Designing a nanobody against a bacterial phospholipase D

A binder at this site on phospholipase D from an Alphaproteobacteria bacterium has to satisfy several kinds of chemistry at once. A strand and the loop before it offer backbone hydrogen bonds, a nonpolar patch lies alongside, and charges of both signs sit nearby. All structures here are modelled, so every effect on binding is a prediction rather than a measurement.

Target sequence: MFRVALSLTLAALSPAVPASSLAPGAAIAVCFSPEENCAAFADRAIGNAEREILVGAYGLTNGSSIVEALIRAKQRGIDVRLIADKTTPCERNSAVEPLTAAGVPIWIDDQARIAHAKTMVIDGAITLTGSYNWTRGAASNSENLNLISSPEVAAAYAAHWRQRLAVSVRFDRKEDWCRVATTDAR

Starting nanobody: QVQLVESGGGSVQAGGSLRLSCAASGRTSSIYTMAWFRQAPGKERENVAVIDLKDGDTYYAESVKGRFTISRDNAKNTVYLQMNSLKPEDTAVYYCAAARFFLPFRVYGDGGIYWGQGTQVTVSS

Predicted complex (target, then binder):
């Protein structure tokens, strides 16, 4: 039984050069700041979106090229949805209101101690993840930002994003959240 | 469903020039980035030049800046690599790549990436 099944599967289908231990059909692209322009890396991934972008955000600031790319994606008809931390709406220069004004629906996850993700799931196939916040300042920090091309990984990240969505509240106005930021500094 | 065909490789003496071409065919409307990679014997494949097909922006590995130029034919799904001031360390198999996402210089695996067959470039001293 074993001896018959193995003959087929045949790694012969994987002429991977460079040699890779990744599952067939997966790829990872890696960017490091401040040495590399990871904002442009993210902007290109957003610009290539065809259907949807599911965003997890902690740092999220107006003036970031990434925030502008999300607004442009919404303007061209992409289904952009965002979950932010309870502290995010009242942070200095927060992009929560500009994104809301552009028509991006935003939810606040106030059930986690901190919603600290810096993720995007694009078109059910591409995942952005790493330490790089969606901020202008992240370009000057020591950060990593990774693009994972894998529908299987994207499905896992989307499933978790939906779990957080299910406990999140729709953002309406920042005043609902400003008192929370002063009491949750731990 | 995307086919990439490279051409223009060959042998040249140090200081010389070569121009590589990569013609894309098939379902090319989903391709947002094209790039040239190279692999020398015993080394990992490395990205040398990238072009974003939406806005025409180009990016180069430090080792080739000022010597190599990636470009495209607006009327065709073809990208070129003009290689000037060639050095023996440029000797490698050069591969064209195309993807639905941006190809930075560190890429691992082949998911969502289409590769050509490769063309040999040999630079003698």
């Amino acid at each position: 039984m074993f001896r018959v099944a193995l003959s087929l599967t045949l790694a012969a289908l994987s002429p991977a050069v460079p040699a890779s231990s990744l599952a067939p059909g997966a790829a990872i692209a890696v960017c490091f700041s401040p040495e590399e322009n990871c904002a442009a890396f993210a902007d290109r991934a957003i610009g290539n979106a065809e259907r949807e972008i599911l965003v997890g955000a902690y740092g999220l600031t107006n003036g970031s090229s990434i925030v502008e790319a999300l607004i442009r994606a919404k303007q061209r008809g992409i289904d952009v949805r965002l979950i932010a931390d309870k502290t995010t709406p009242c942070e200095r220069n927060s992009a929560v209101e500009p994104l809301t004004a552009a028509g991006v629906p935003i939810w606040i996850d106030d059930q986690a101690r901190i919603a600290h993700a810096k993720t995007m799931v694009i078109d059910g196939a591409i995942t952005l993840t790493g330490s790089y916040n969606w901020t202008r300042g992240a370009a000057s920090n020591s950060e990593n930002l990774n693009l994972i091309s894998s529908p299987e990984v994207a499905a896992a990240y989307a499933a978790h994003w939906r779990q957080r969505l299910a406990v999140s509240v729709r953002f309406d106005r920042k005043e609902d959240w400003c008192r929370v930021a002063t009491t949750d500094a731990r | 469903q995307v086919q990439l065909v490279e051409s223009g490789g060959g042998s040249v003496q140090a200081g010389g020039s070569l121009r590589l071409s990569c013609a894309a065919s098939g379902r090319t409307s989903s391709i947002y980035t094209m790039a040239w990679f190279r692999q020398a014997p015993g080394k990992e494949r490395e990205n040398v030049a990238v072009i974003d097909l939406k806005d025409g922006d180009t990016y180069y590995a430090e080792s080739v800046k000022g010597r190599f130029t990636i470009s495209r034919d607006n009327a065709k799904n073809t990208v070129y690599l003009q290689m000037n001031s060639l050095k023996p360390e440029d000797t490698a198999v050069y591969y064209c790549a195309a993807a639905r996402f941006f190809l930075p210089f560190r890429v691992y695996g082949d998911g969502g990436i289409y590769w050509g067959q490769g063309t040999q470039v040999t630079v003698s001293s």

Numbering is sequential along each chain, with no antibody scheme. Initially, the binder's CDR3 loop runs along the target's backbone, with R106 hydrogen bonding to V30, Y108 to I28, and D110 and G111 to A26. Binder F101 rests on target I126, L147 and S149, while D52, D55 and D57 of CDR2 form salt bridges with target R44. Each variant is made from, and compared with, the best design so far, called the working design.

With G to A at position 111 and G to N at position 112, both in CDR3, the nanobody is predicted to bind far worse. G111 had bonded through its backbone to target A26 and S149, and G112 had grazed S149. The variant cannot be placed reliably on the target, so neither change can be singled out. Both are dropped.

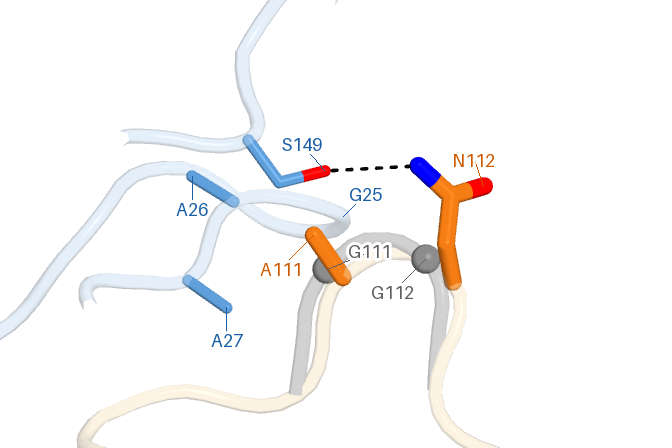
G to A at 111 and G to N at 112 near target A26 and S149, with old side chains gray, new ones orange and target residues blue. In every panel, a dashed line is a polar contact in that particular model; the text follows the consensus of the predictions, so the two can differ.

Changing D to Y at position 52 in CDR2 and D to N at position 110 in CDR3 improves the modelled interface. Y52 gives up the salt bridge to target R44 but still lies against it, and N110 keeps the backbone bond to target A26. The binder shifts, so that its G112 and I113 pair with the backbone of target A23 and its Y114 meets L22. Hydrogen bonds from binder Y32 to target E50 and binder G111 to target S149 are lost. The longer backbone pairing may account for the gain, and both changes enter the working design.

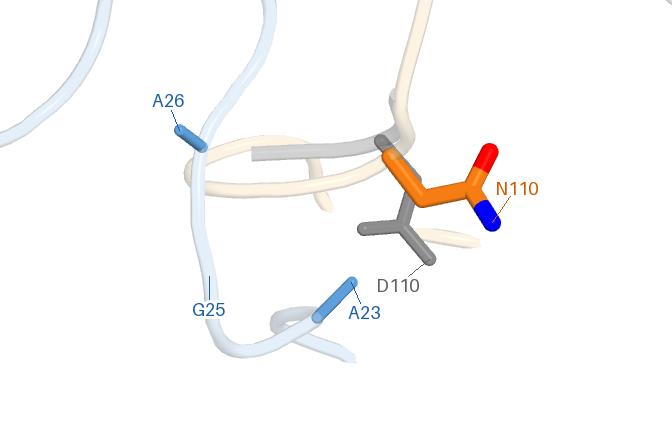
D to N at 110, beside target A23, G25 and A26.

G to L at position 111 makes the modelled interface deteriorate sharply. The glycine had paired with the backbone of target A26, whereas the leucine variant has no dependable binding position. This stretch may need a backbone shape that glycine adopts most easily. G111 stays.

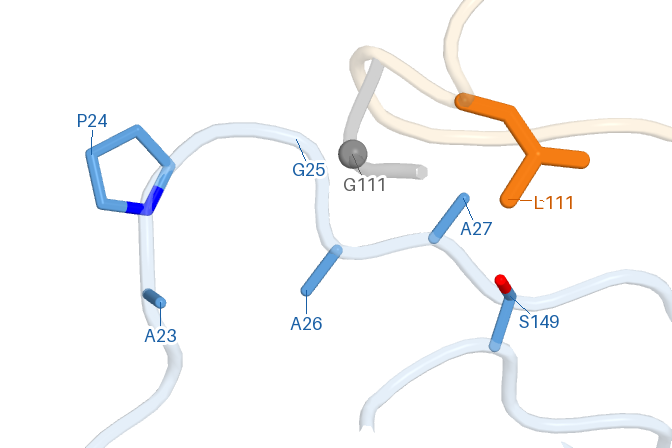
G to L at 111, with target A23 to A27 and S149.

Y to D at position 59 in CDR2 leaves predicted binding about the same. The tyrosine only brushes target R44 in the working design, and the aspartate makes no lasting contact, which suggests that little depends on this side chain. Elsewhere, binder Q117 comes to touch target A19. The working design is unchanged.

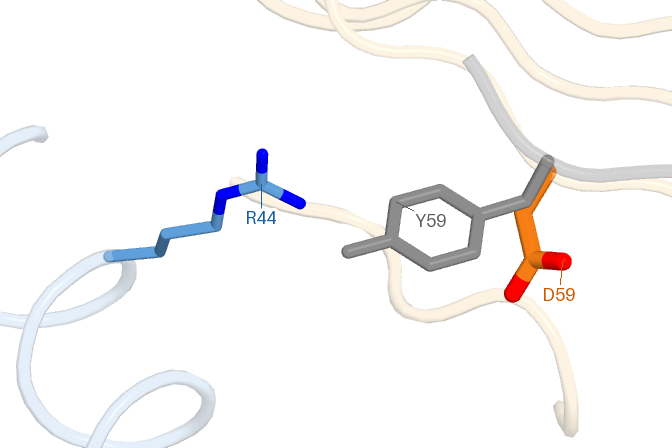
Y to D at 59, near target R44.

The variant with P to G at position 104 in CDR3 is predicted to bind better. Proline had rested on target A29 and F41, and glycine keeps neither contact. However, binder Y32 regains its hydrogen bond to target E50, Y52 bonds to target N48, and Y108 settles against target I28. Removing the rigid ring plausibly lets the rest of the binder seat itself better. G104 is carried forward.

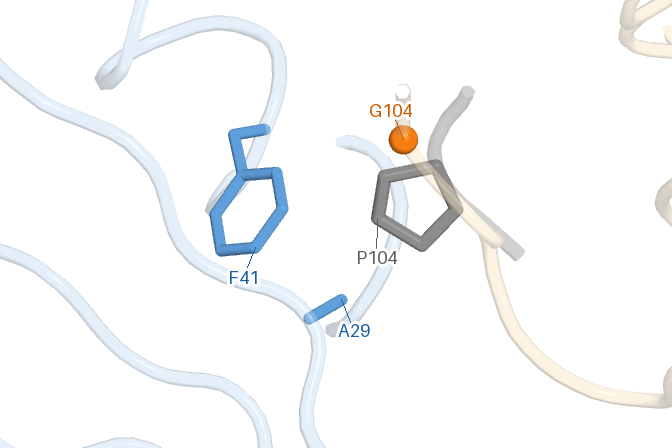
P to G at 104, with target A29 and F41.

Combining G to K at position 112 with Y to F at position 114 gives a nanobody predicted to bind much worse. In this part of CDR3, G112 had paired with the backbone of target A23, and Y114 had covered target S21 and L22. No trustworthy arrangement emerges for the variant, leaving the cause unresolved, and it is set aside.

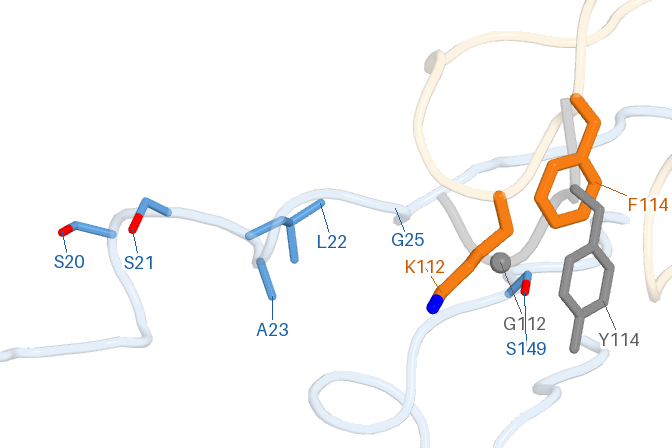
G to K at 112 and Y to F at 114, near target S21, L22 and A23.

With Y to M at position 114, the modelled interface deteriorates greatly. Methionine holds no steady contact where the ring had lain on target S21 and L22. The binder moves, gaining some packing through its F101 and F102 but losing hydrogen bonds to target E50 and N48, and its K54 ends up near the like charge of target R76. A flat ring may steady this end of CDR3 as a flexible chain cannot. Y114 is retained.

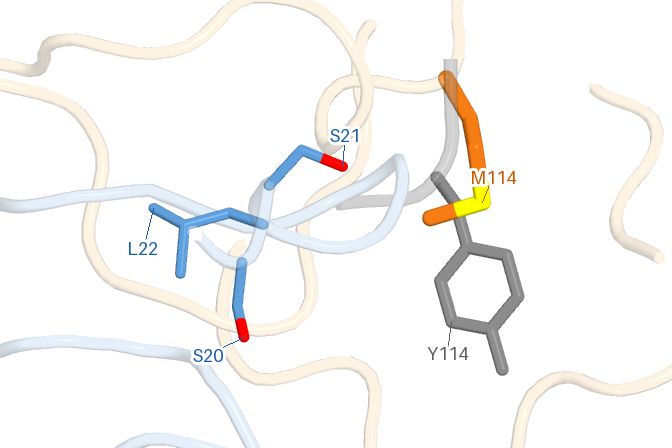
Y to M at 114, beside target S20, S21 and L22.

Y to D at position 59 together with F to E at position 102 in CDR3 improves the modelled interface. F102 had leaned on target F41 and R44; glutamate still touches F41 and adds a salt bridge to R44. D59 loses the hydrogen bond that Y59 was by now making to that arginine. Binder Y32 also packs against target E50, while Y52 lets go of target N48. Since the change at 59 was neutral in an earlier design, the new charge pair is the likelier source of the gain. Both changes join the working design.

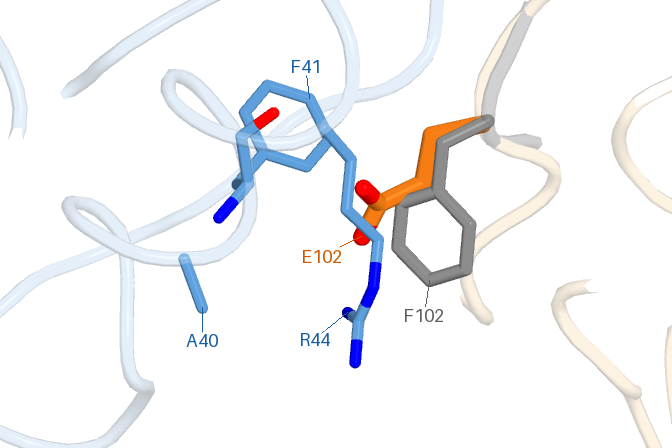
F to E at 102, with target A40, F41 and R44.

After G to S at position 112, the nanobody is predicted to bind far worse. Serine hydrogen bonds to target G25 and S149, but the glycine's backbone bond to target A23 disappears. So do the bonds from binder N110 to target A26 and binder G111 to target S149, along with a salt bridge between binder R100 and target E50. The new bonds seem a poor trade for the backbone pairing they disturb, and G112 remains.

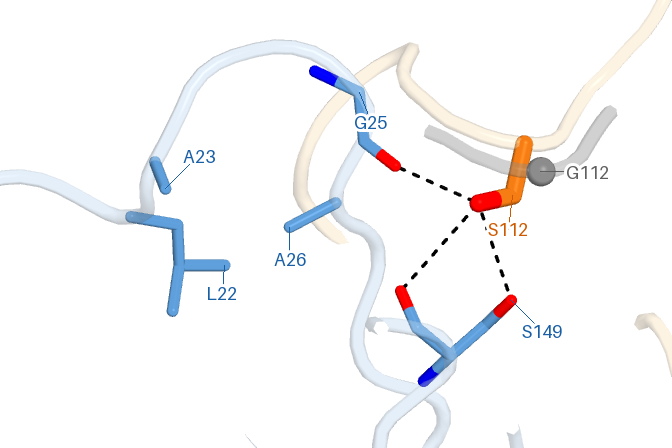
G to S at 112, among target A23, G25, A26 and S149.

V to F at position 107 and N to Y at position 110, both in CDR3, make the modelled interface deteriorate. Valine had touched only target A29, whereas phenylalanine also reaches A27 and I28, and Y110 preserves the backbone bond to target A26. Binder L4 gains contact with target S20, and binder S30 loses a hydrogen bond to target E50. These contacts do not clearly explain the decline. Neither change is kept.

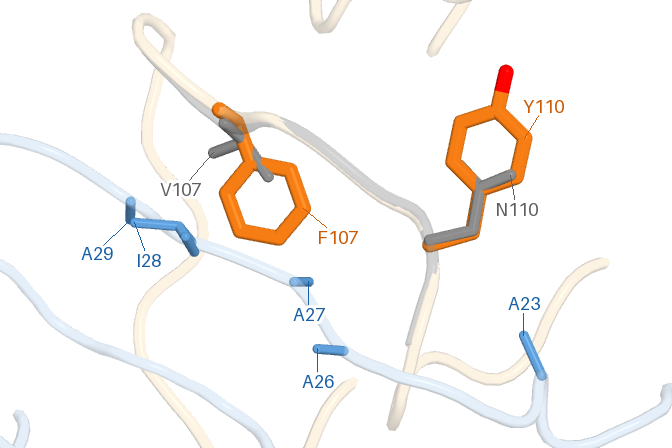
V to F at 107 and N to Y at 110, along target A26 to A29.

A variant carrying K to L at position 54 in CDR2 and E to M at position 102 is predicted to bind worse. K54 had hydrogen bonded to the backbone of target G47, while leucine merely skims G47 and N48. M102 spreads over target F41, R44, A45 and L147 but cannot form the salt bridge. Wider nonpolar contact apparently fails to repay the lost polar bonds, though the cost of each change is unknown. K54 and E102 stay.

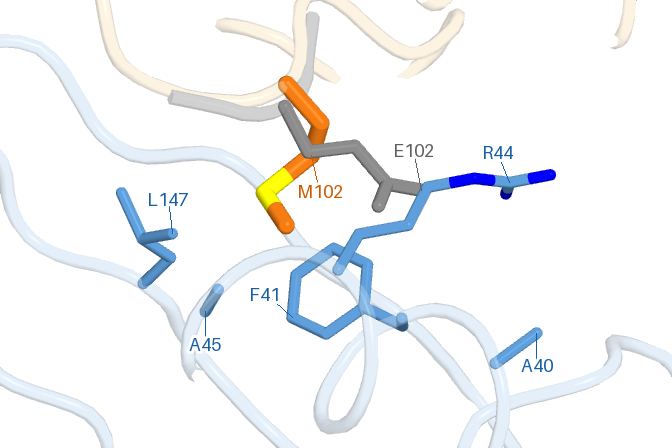
E to M at 102, with target F41, R44, A45 and L147.

When F to H at position 101 accompanies E to K at position 102, the modelled interface deteriorates severely. The variant has no reliable placement, so any explanation rests on the old contacts. Histidine is more polar than the ring that covered target I126, L147 and S149, and lysine puts a positive charge where glutamate paired with target R44. Either could do harm, and both are discarded.

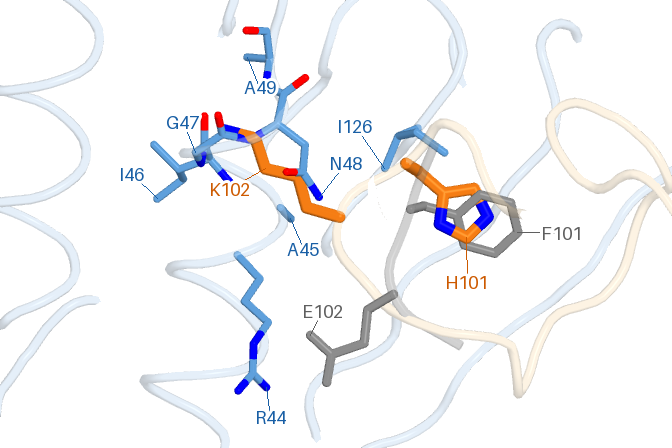
F to H at 101 and E to K at 102, overlaid on the working design's pose near target R44, N48 and I126.

G to Y at position 111 yields a design predicted to bind worse. Tyrosine keeps the glycine's backbone bonds to target A26 and S149 and adds packing on G25, A26, S149 and P151. Yet the binder shifts, its G112 parts from target A23, and its S30 and R100 release target E50. Size alone cannot explain this position, since leucine had a larger effect in an earlier design. The ring seems to find room at the expense of contacts elsewhere. Glycine is kept.

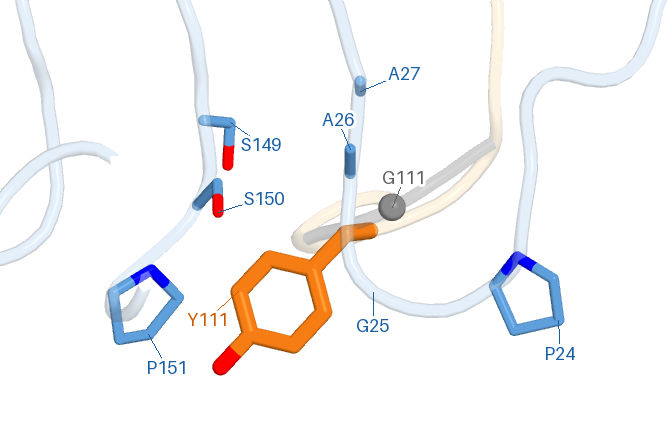
G to Y at 111, with target G25, A26, S149 and P151.

With Y to F at position 108 in CDR3 and G to S at position 111, the nanobody is predicted to bind much worse. F108 retains the backbone bond to target I28 but loses the tyrosine's packing on I28 and V30. S111 touches target G25 and A26 and bonds to G25, in place of the glycine's bonds to A26 and S149. Binder N110 and G112 also lose their backbone pairing, and S30 its bond to target E50. That unravelling probably matters, but cannot be assigned to one change. The working design stands.

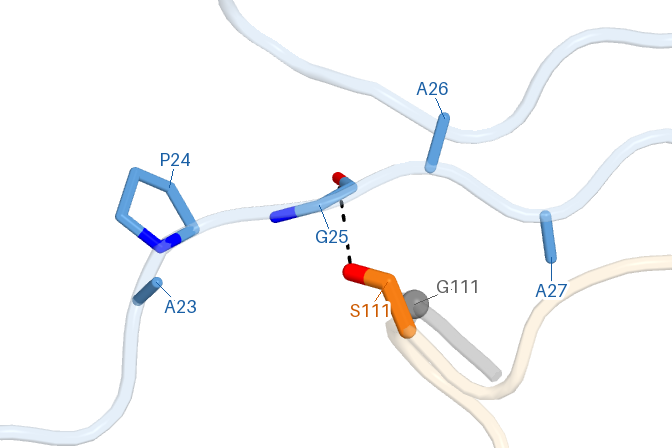
G to S at 111, beside target A23 to A27.

Reverting Y to D at position 52 makes the modelled interface deteriorate steeply. Aspartate touches target R44, as tyrosine did, but does not recover its original salt bridge. The binder shifts, and although its E102 packs against R44, its D57 loses the salt bridge there and its S30 and R100 lose their bonds to target E50. With D59 and E102 now present, another acid may crowd too much negative charge around one arginine. Y52 is retained.

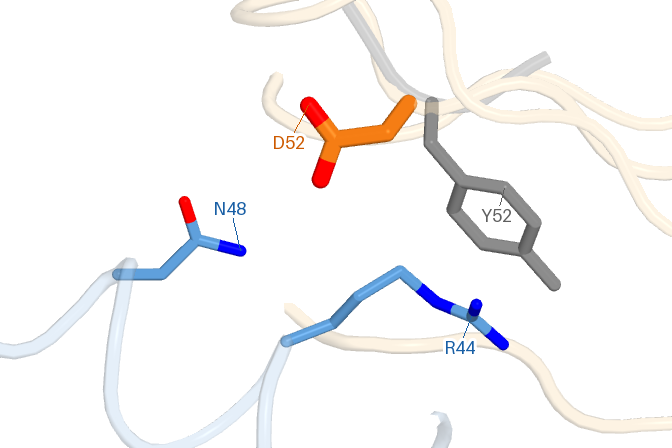
Y to D at 52, with target R44 and N48.

The best design overall carries D to Y at position 52, Y to D at 59, F to E at 102, P to G at 104 and D to N at 110. It is predicted to bind far better than the starting nanobody, and its interface is modelled with confidence.

Final sequence: QVQLVESGGGSVQAGGSLRLSCAASGRTSSIYTMAWFRQAPGKERENVAVIYLKDGDTDYAESVKGRFTISRDNAKNTVYLQMNSLKPEDTAVYYCAAARFELGFRVYGNGGIYWGQGTQVTVSS

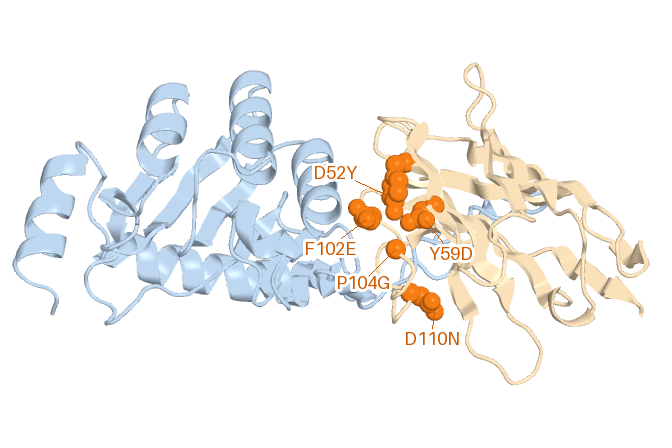
The whole final complex, with the target pale blue, the binder pale orange and side chains that differ from the start as orange spheres.

The predictions favor a binder whose CDR3 follows the target's backbone, using R106, Y108 and positions 110 to 113 to pair with target V30, I28, A26 and A23. Glycine is preferred at binder positions 111 and 112, and over proline at 104. Aromatic rings cover the nonpolar surfaces, with F101 on target I126 and L147, Y108 on target I28 and V30, and Y114 on target S21 and L22, although only 114 is tested alone. Around target R44, the favored arrangement is acids at 55, 57 and 102 with a neutral tyrosine at 52, while 59 appears tolerant. Binder S30, Y32 and R100 supply polar partners for target E50, and R106 answers target E36. The predictions argue against side chains at 111 or 112, methionine at 114, an extra acid at 52 and, less certainly, giving up the negative charge at 102. They also disfavor added local contact that comes at the price of the backbone pairing or the bonds to target E50.